The target is a reverse transcriptase/retrotransposon-derived protein RNase H-like domain-containing protein from Austropuccinia psidii MF-1, or possibly one domain of it: MTEERVKAYEELEDSLTNAPFLLIPDSKVPFKLYIDACGEGLGAELHQTQIINDKSVEGPICFISRQIKPTEARYGESQVEFLCLVWSLEKLHYYLDGTVFDLITN

The starting binder is a nanobody, numbered sequentially rather than by an antibody scheme: QVQLQESGGGLVQAGGSLRLSCAASGSTFSKNSNGWYRQAPGKQRELVAAILPNRIPFYANSVKGRFTISRDNAANTVYLQMNSLKPEDTAVYYCNVYKRDSDGEGVLYWGQGTQVTVSS

The site centers on a helical stretch of the target, where hydrophobic F82, L83, V86 and L89 lie among acidic E81 and E90. The target's loop residues K69, Y75 and D97 and strand residues F101 to L103 flank it. All structures and binding outcomes here are computed, not measured. Each trial makes substitutions in the reference, the best binder so far, and they carry forward only if the variant replaces it.

Is binding lost with S33M? Yes, predicted binding declines. In CDR1, S33 rests against target F82, whereas the methionine variant cannot be placed reliably. The longer side chain may not fit so close to the ring.

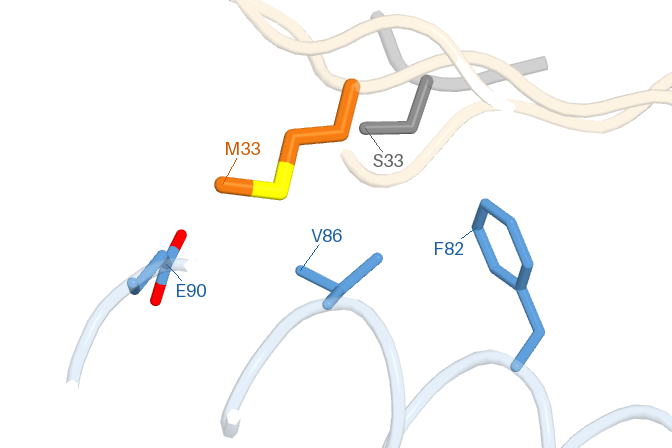
S33M beside target F82, V86 and E90, with the old side chain gray, the new one orange and target residues blue, as in all close-ups. Throughout, dashed lines are the polar contacts of just the one model drawn; only those that persist from model to model count as bonds in the text.

Would the I56Y, N96S variant be a stronger or a weaker candidate? Neither; it is predicted to be about equivalent, so the reference stays. In CDR2, I56 packs on target G98, while tyrosine reaches target T99 and V100. Position 96 in CDR3 only grazes target F82 with either side chain. Framework Q44 and R45 pick up target E77 and S78, but more contacts need not mean a better design.

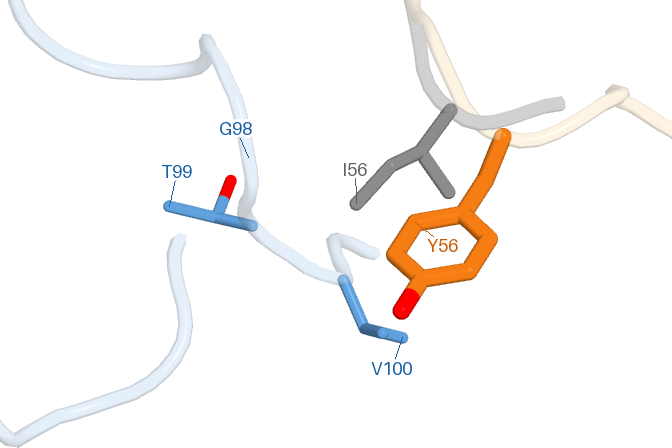
I56Y with target G98, T99 and V100.

Is Y98W with G106F beneficial, detrimental or neutral? Detrimental, by prediction. In CDR3, Y98 covers target F82, L83 and V86, and the G106 backbone hydrogen-bonds to target Y75. The variant has no dependable pose. Tryptophan may crowd the helix, or the loop may need glycine's flexibility.

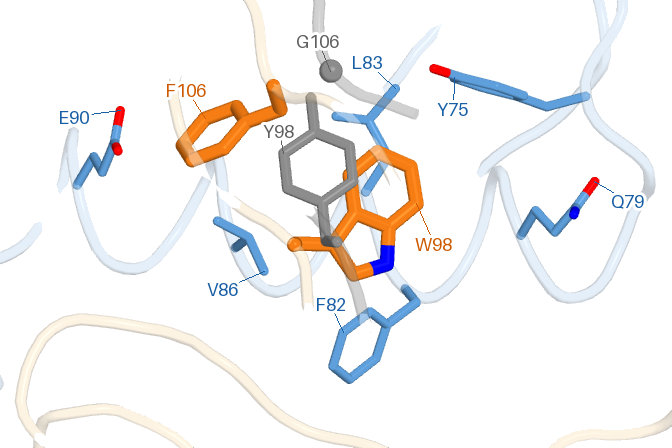
Y98W and G106F with target Y75, F82, L83 and V86.

What verdict describes the consequence of F58V? Improvement, and the predicted gain is large. This CDR2 position packs on target F101 and L103 both before and after, while E105 in CDR3 gains a salt bridge to target K69. The local contacts hardly explain so large a change, though valine may let the binder settle more comfortably against the strand. F58V enters the reference.

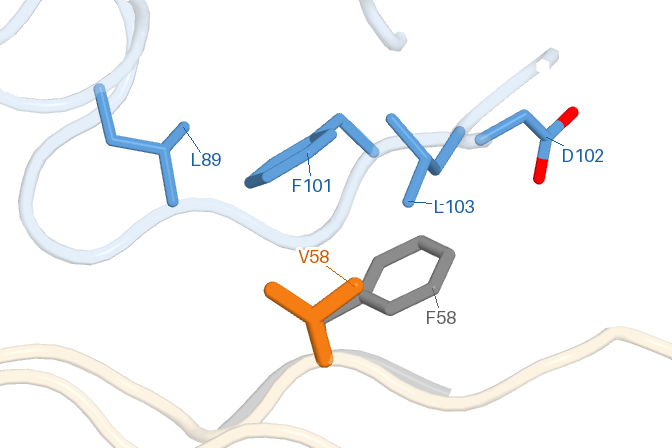
F58V with target L89, F101 and L103.

Do N34L, A50F, N96D and E105I together weaken binding? Yes, sharply in the prediction. In the reference, N34 in CDR1 grazes target F82, A50 in CDR2 and N96 pack on it, and E105 pairs with target K69. No convincing complex emerges for the variant. Added bulk and charge around a hydrophobic ring could be responsible, but no substitution is tested alone.

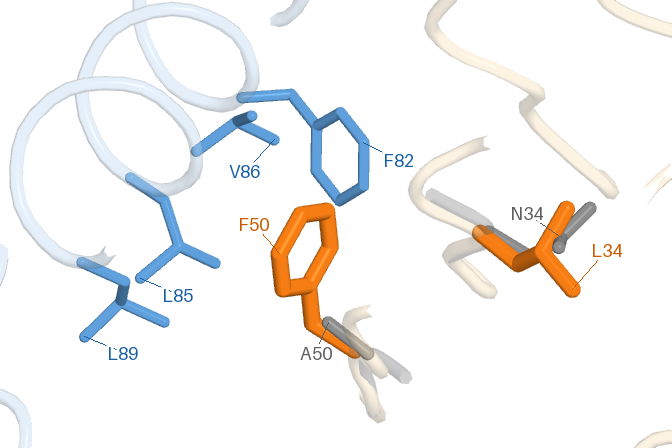
A50F and N34L, overlaid on the reference pose, with target F82, L85, V86 and L89.

Is binding lost with L52T and E105K? Yes, predicted binding falls steeply, and the pose becomes uncertain. L52 in CDR2 packs on target L89, a job for which threonine offers less hydrophobic surface. Lysine at 105 puts a positive charge where glutamate paired with target K69. Either could hurt.

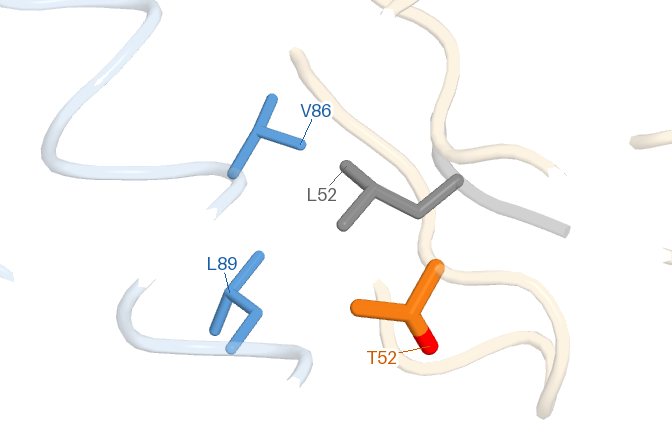
L52T with target V86 and L89.

Would N34V, R55G, I56R and L108I make a stronger or a weaker candidate? Much weaker, the model suggests, with no trustworthy placement. In CDR2, R55 packs on target L89, hydrogen-bonds to its backbone and pairs with target D97, all beyond glycine's reach. The variant also alters I56 against target G98, N34 near target F82, and CDR3's L108 against target Y75, Q79 and F82, so the cause stays open.

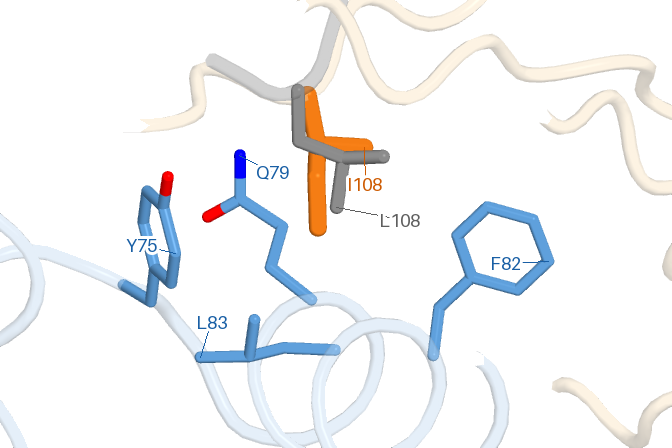
L108I with target Y75, Q79, F82 and L83.

Are N34V, R55Y, N96G and V107E together beneficial, detrimental or neutral? Detrimental, as modelled. Tyrosine at 55 keeps the backbone bond and packs on target L89, L96 and D97, but cannot form the salt bridge. In CDR3, V107 only skims target Y75, whereas glutamate pairs with target R74. Position 34 still grazes target F82, but G96, S33 and A50 no longer pack on it, and framework Y37 loses its hydrogen bond to target E81. A new charge pair at the edge apparently cannot offset these losses.

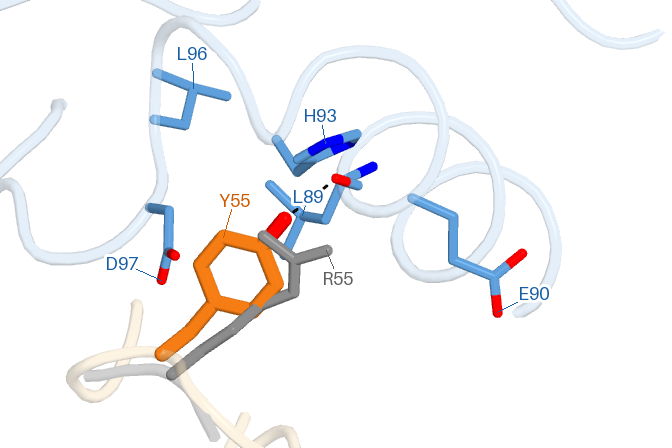
R55Y with target L89, H93, L96 and D97.

What follows from N96Y with Y98N? Decline, the model says. Tyrosine at 96 extends the packing from target F82 to V86. Asparagine at 98 keeps target V86 and hydrogen-bonds to target E90, but gives up F82 and L83. The binder shifts, S33 moves from target F82 to E90, and Y37 loses target S78 and E81. A small polar residue seems a poor cover for this hydrophobic patch.

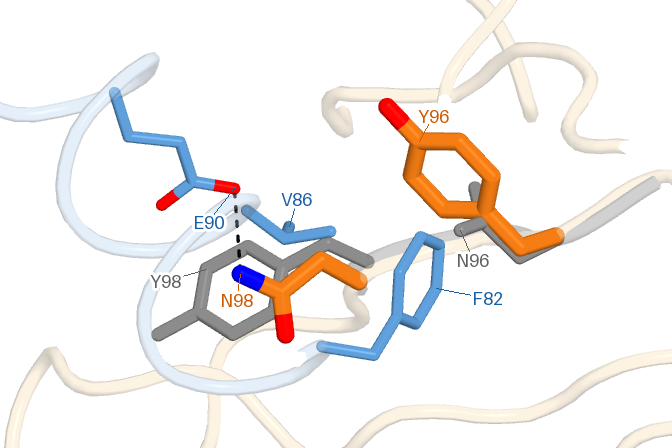
Y98N and N96Y with target F82, V86 and E90, the old binder overlaid on the new pose.

Do G35Y, R55V, I56T and E105Y weaken binding? Yes, predicted binding drops markedly, and no pose is credible. G35 in CDR1 lies just beside target F82, where a tyrosine may lack room. The variant also removes the side chains that pair with target D97 and K69 and trims the one touching target G98. Their effects cannot be separated.

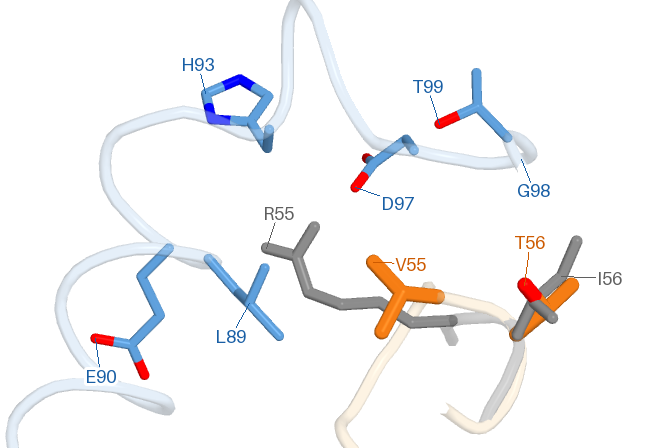
R55V and I56T, overlaid on the reference pose, with target L89, D97 and G98.

Is binding lost with R55G, Y98L, D101L and V107A? Yes, the computed decline is large, and the binder's position is unresolved. Binder D101 in CDR3 has no steady partner and V107 only brushes target Y75. The likelier causes are therefore R55, which holds target L89 and D97, and Y98, which covers target F82, L83 and V86.

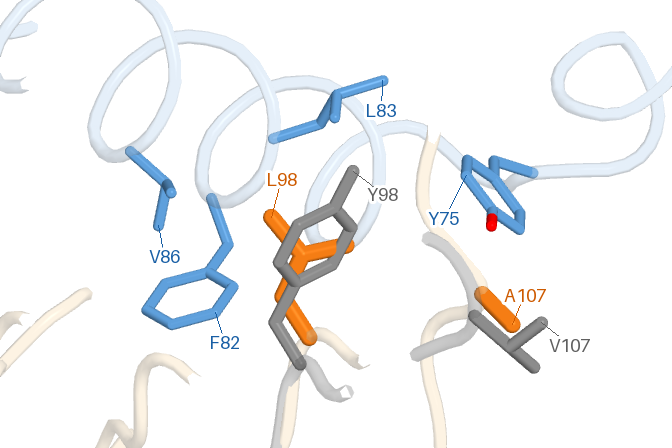
Y98L and V107A with target Y75, F82, L83 and V86.

Would L52I, Y98L, D101E and E105D make a stronger or a weaker candidate? Stronger, it appears from the prediction, and all four enter the reference. Isoleucine at 52 broadens the packing from target L89 to L85 and V86 as well. Leucine at 98 keeps all of tyrosine's partners, and binder position 101 still makes no steady contact. D105 retains the bridge to target K69 and hydrogen-bonds to target T71, despite nearing the like charge of target E72. Credit cannot be divided, but Y98L is evidently tolerated here, which casts more suspicion on R55G in the previous trial.

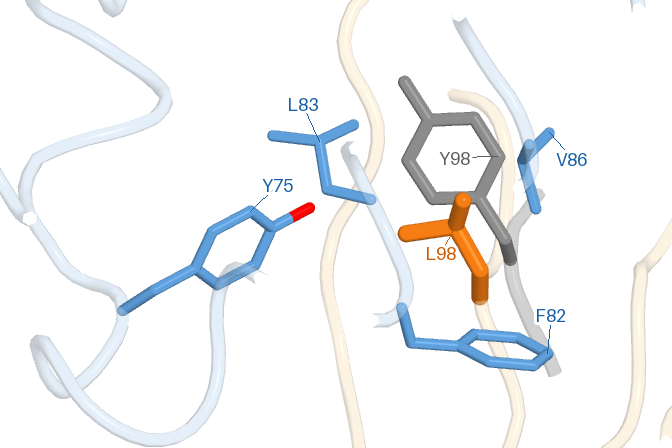
Y98L with target Y75, F82, L83 and V86.

Is L98M with D105W beneficial, detrimental or neutral? Neutral in the model, so the reference stays. Methionine covers the same target residues as leucine. Tryptophan gives up target K69 and T71 to pack on target L83, V86 and E90, also hydrogen-bonding to E90, while Y37 loses its bond to target E81. The salt bridge seems replaceable when other contacts compensate.

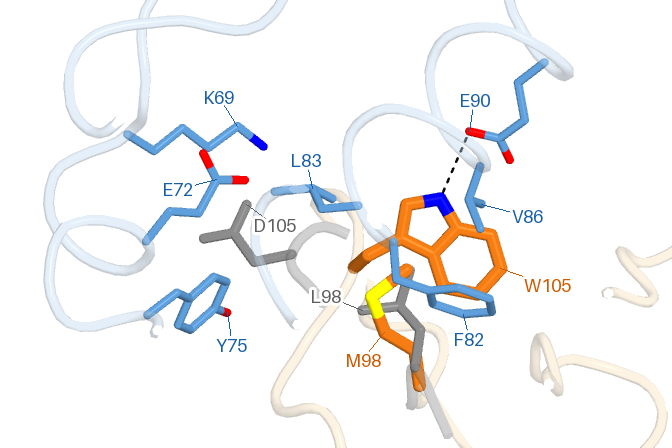
D105W and L98M with target K69, F82, L83, V86 and E90.

Which word sums up P57K with N96V? Improvement, as computed. In CDR2, P57 has no steady partner, and lysine only grazes target F101. Valine at 96 packs on target F82 as asparagine does, but offers it a nonpolar surface. Nearby, S33 moves from target F82 to V86, I56 takes over target L89 from R55, and framework L47 takes over target L85 from I52. Better hydrophobic matching, a loop freed from proline, or both may explain the gain. Both substitutions carry forward.

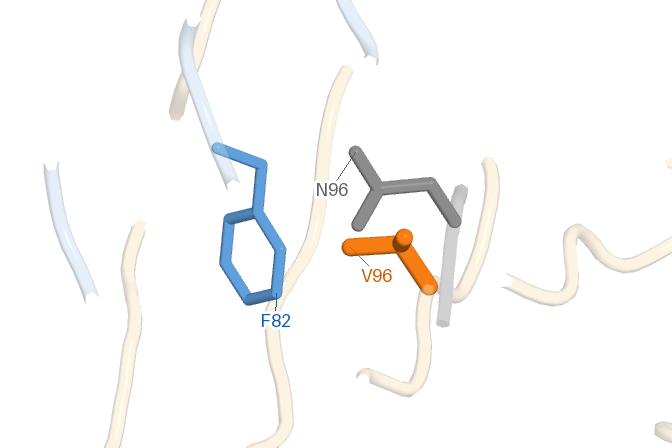
N96V with target F82.

Does L108N weaken binding? No, predicted binding looks unaffected, and the reference keeps leucine. L108 packs on target Y75, Q79 and F82, while asparagine retains only Q79 and adds a hydrogen bond to its backbone. That bond may make up for the lost packing.

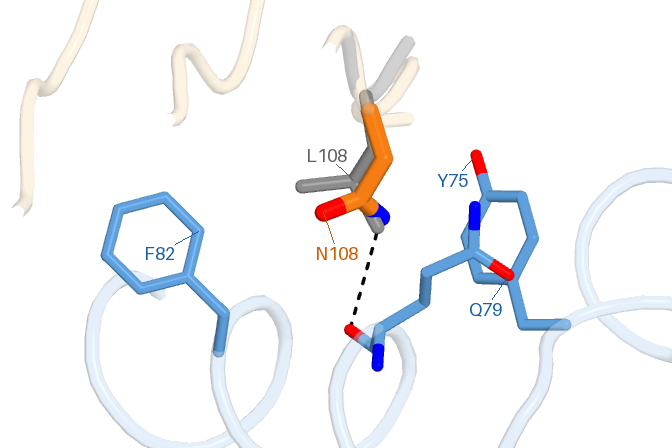
L108N with target Y75, Q79 and F82.

Is binding lost with S33F, A50H, N54H and V58K? Yes, the modelled loss is severe, with no reliable complex. S33 packs on target V86, A50 skims target F82 and L85, and N54 in CDR2 brushes target H93 and D97. V58 sits against target L89, F101 and L103, an unwelcoming place for lysine's charge. Bulk at 33 also echoes S33M, though no single cause is isolated.

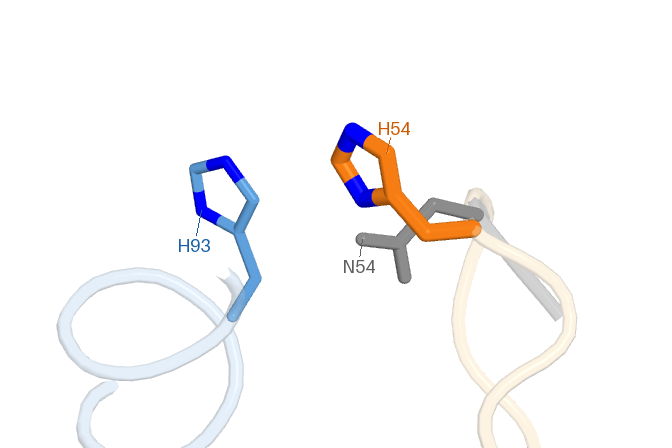
N54H, overlaid on the reference pose, with target H93.

Would G35R, I56F, V58A and L108F make a stronger or a weaker candidate? Weaker, by prediction, and the binder adopts a different pose. Where G35 grazed target F82, arginine packs on target V86 and pairs with E90. F56 keeps target H93, L96, D97 and F101 but loses L89. A58 leaves target L89, F101 and L103 for F82, and F108 leaves target Y75, Q79 and F82 to merely brush K69. The new salt bridge seems not to repay the lost packing.

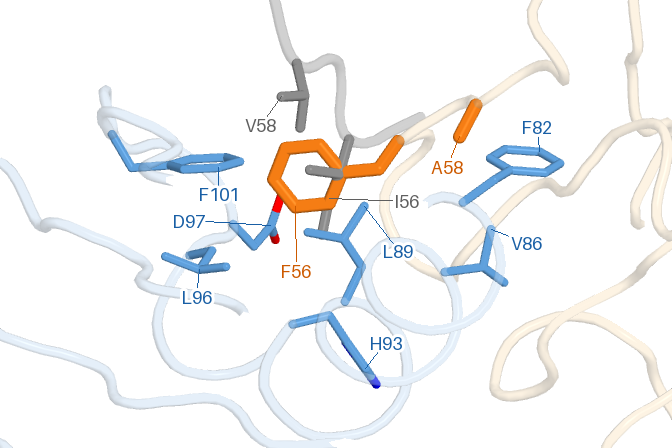
I56F and V58A with target F82, L89, H93, F101 and neighbors.

Are N34D, K57Y, V58I and R100L together beneficial, detrimental or neutral? Strongly detrimental, as predicted. D34 still only grazes target F82, and Y57 loses lysine's light touch on target F101. Isoleucine at 58 just skims target L85 and L103, without valine's packing, and I56 loses target L96 and D97. In CDR3, R100 pairs with target E90, whereas leucine packs on target V86 instead. The loosened CDR2 and the missing charge pair could both contribute.

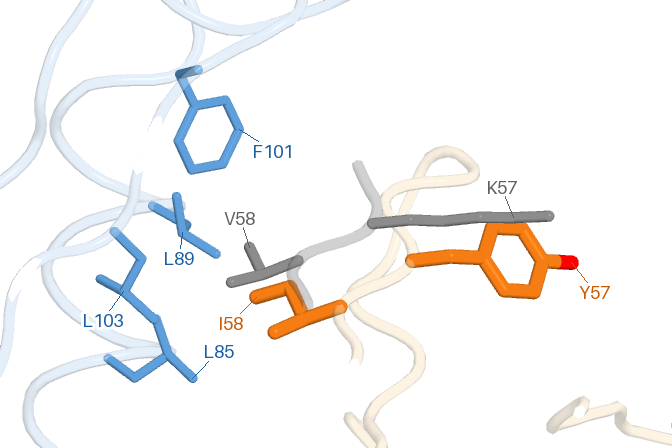
V58I and K57Y with target L85, L89, F101 and L103.

The best design overall carries L52I, P57K, F58V, N96V, Y98L, D101E and E105D. It is predicted to bind far better than the start, with moderate confidence in its interface: QVQLQESGGGLVQAGGSLRLSCAASGSTFSKNSNGWYRQAPGKQRELVAAIIPNRIKVYANSVKGRFTISRDNAANTVYLQMNSLKPEDTAVYYCVVLKRESDGDGVLYWGQGTQVTVSS

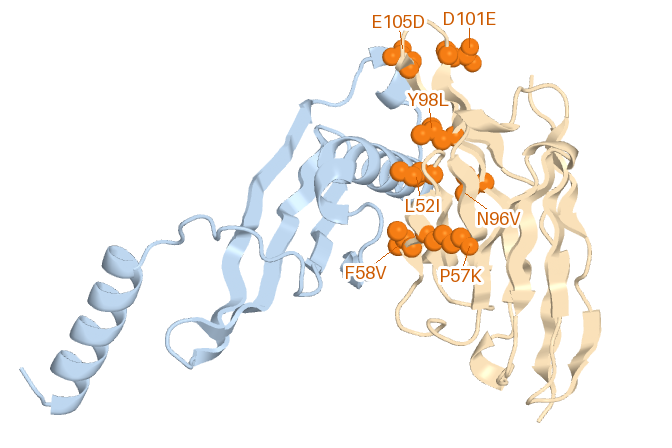
The whole final complex, with the target pale blue, the binder pale orange and side chains that differ from the start as orange spheres.

Against this target, the predictions favor moderately sized hydrophobic side chains over the helix and adjoining strand. Binder V96 and L98 cover target F82, with L98 also reaching L83 and V86; methionine appears acceptable at 98. Binder I52 and I56 meet target L89, and V58 spans target L89, F101 and L103. Valine at 58 is the only gain traced to a single substitution.

Polar contacts surround this core. Binder R100 pairs with target E90, K64 with D102 and D105 with K69, while binder Y37 and the G106 backbone hydrogen-bond to target E81 and Y75. Framework L47 and W110 add packing on target L85 and on S78 and Q79. Binder positions 105 and 108 allow some variation when new contacts replace the old.

The predictions favor keeping binder position 33 small. With less certainty, because these substitutions come in combinations, they argue against bulk at 35, 50 and 106, small polar residues at 52 and 98, lysine at 58 or 105, and replacing R55 or R100. Extra salt bridges do not appear to compensate for disturbed packing around target F82 and L89.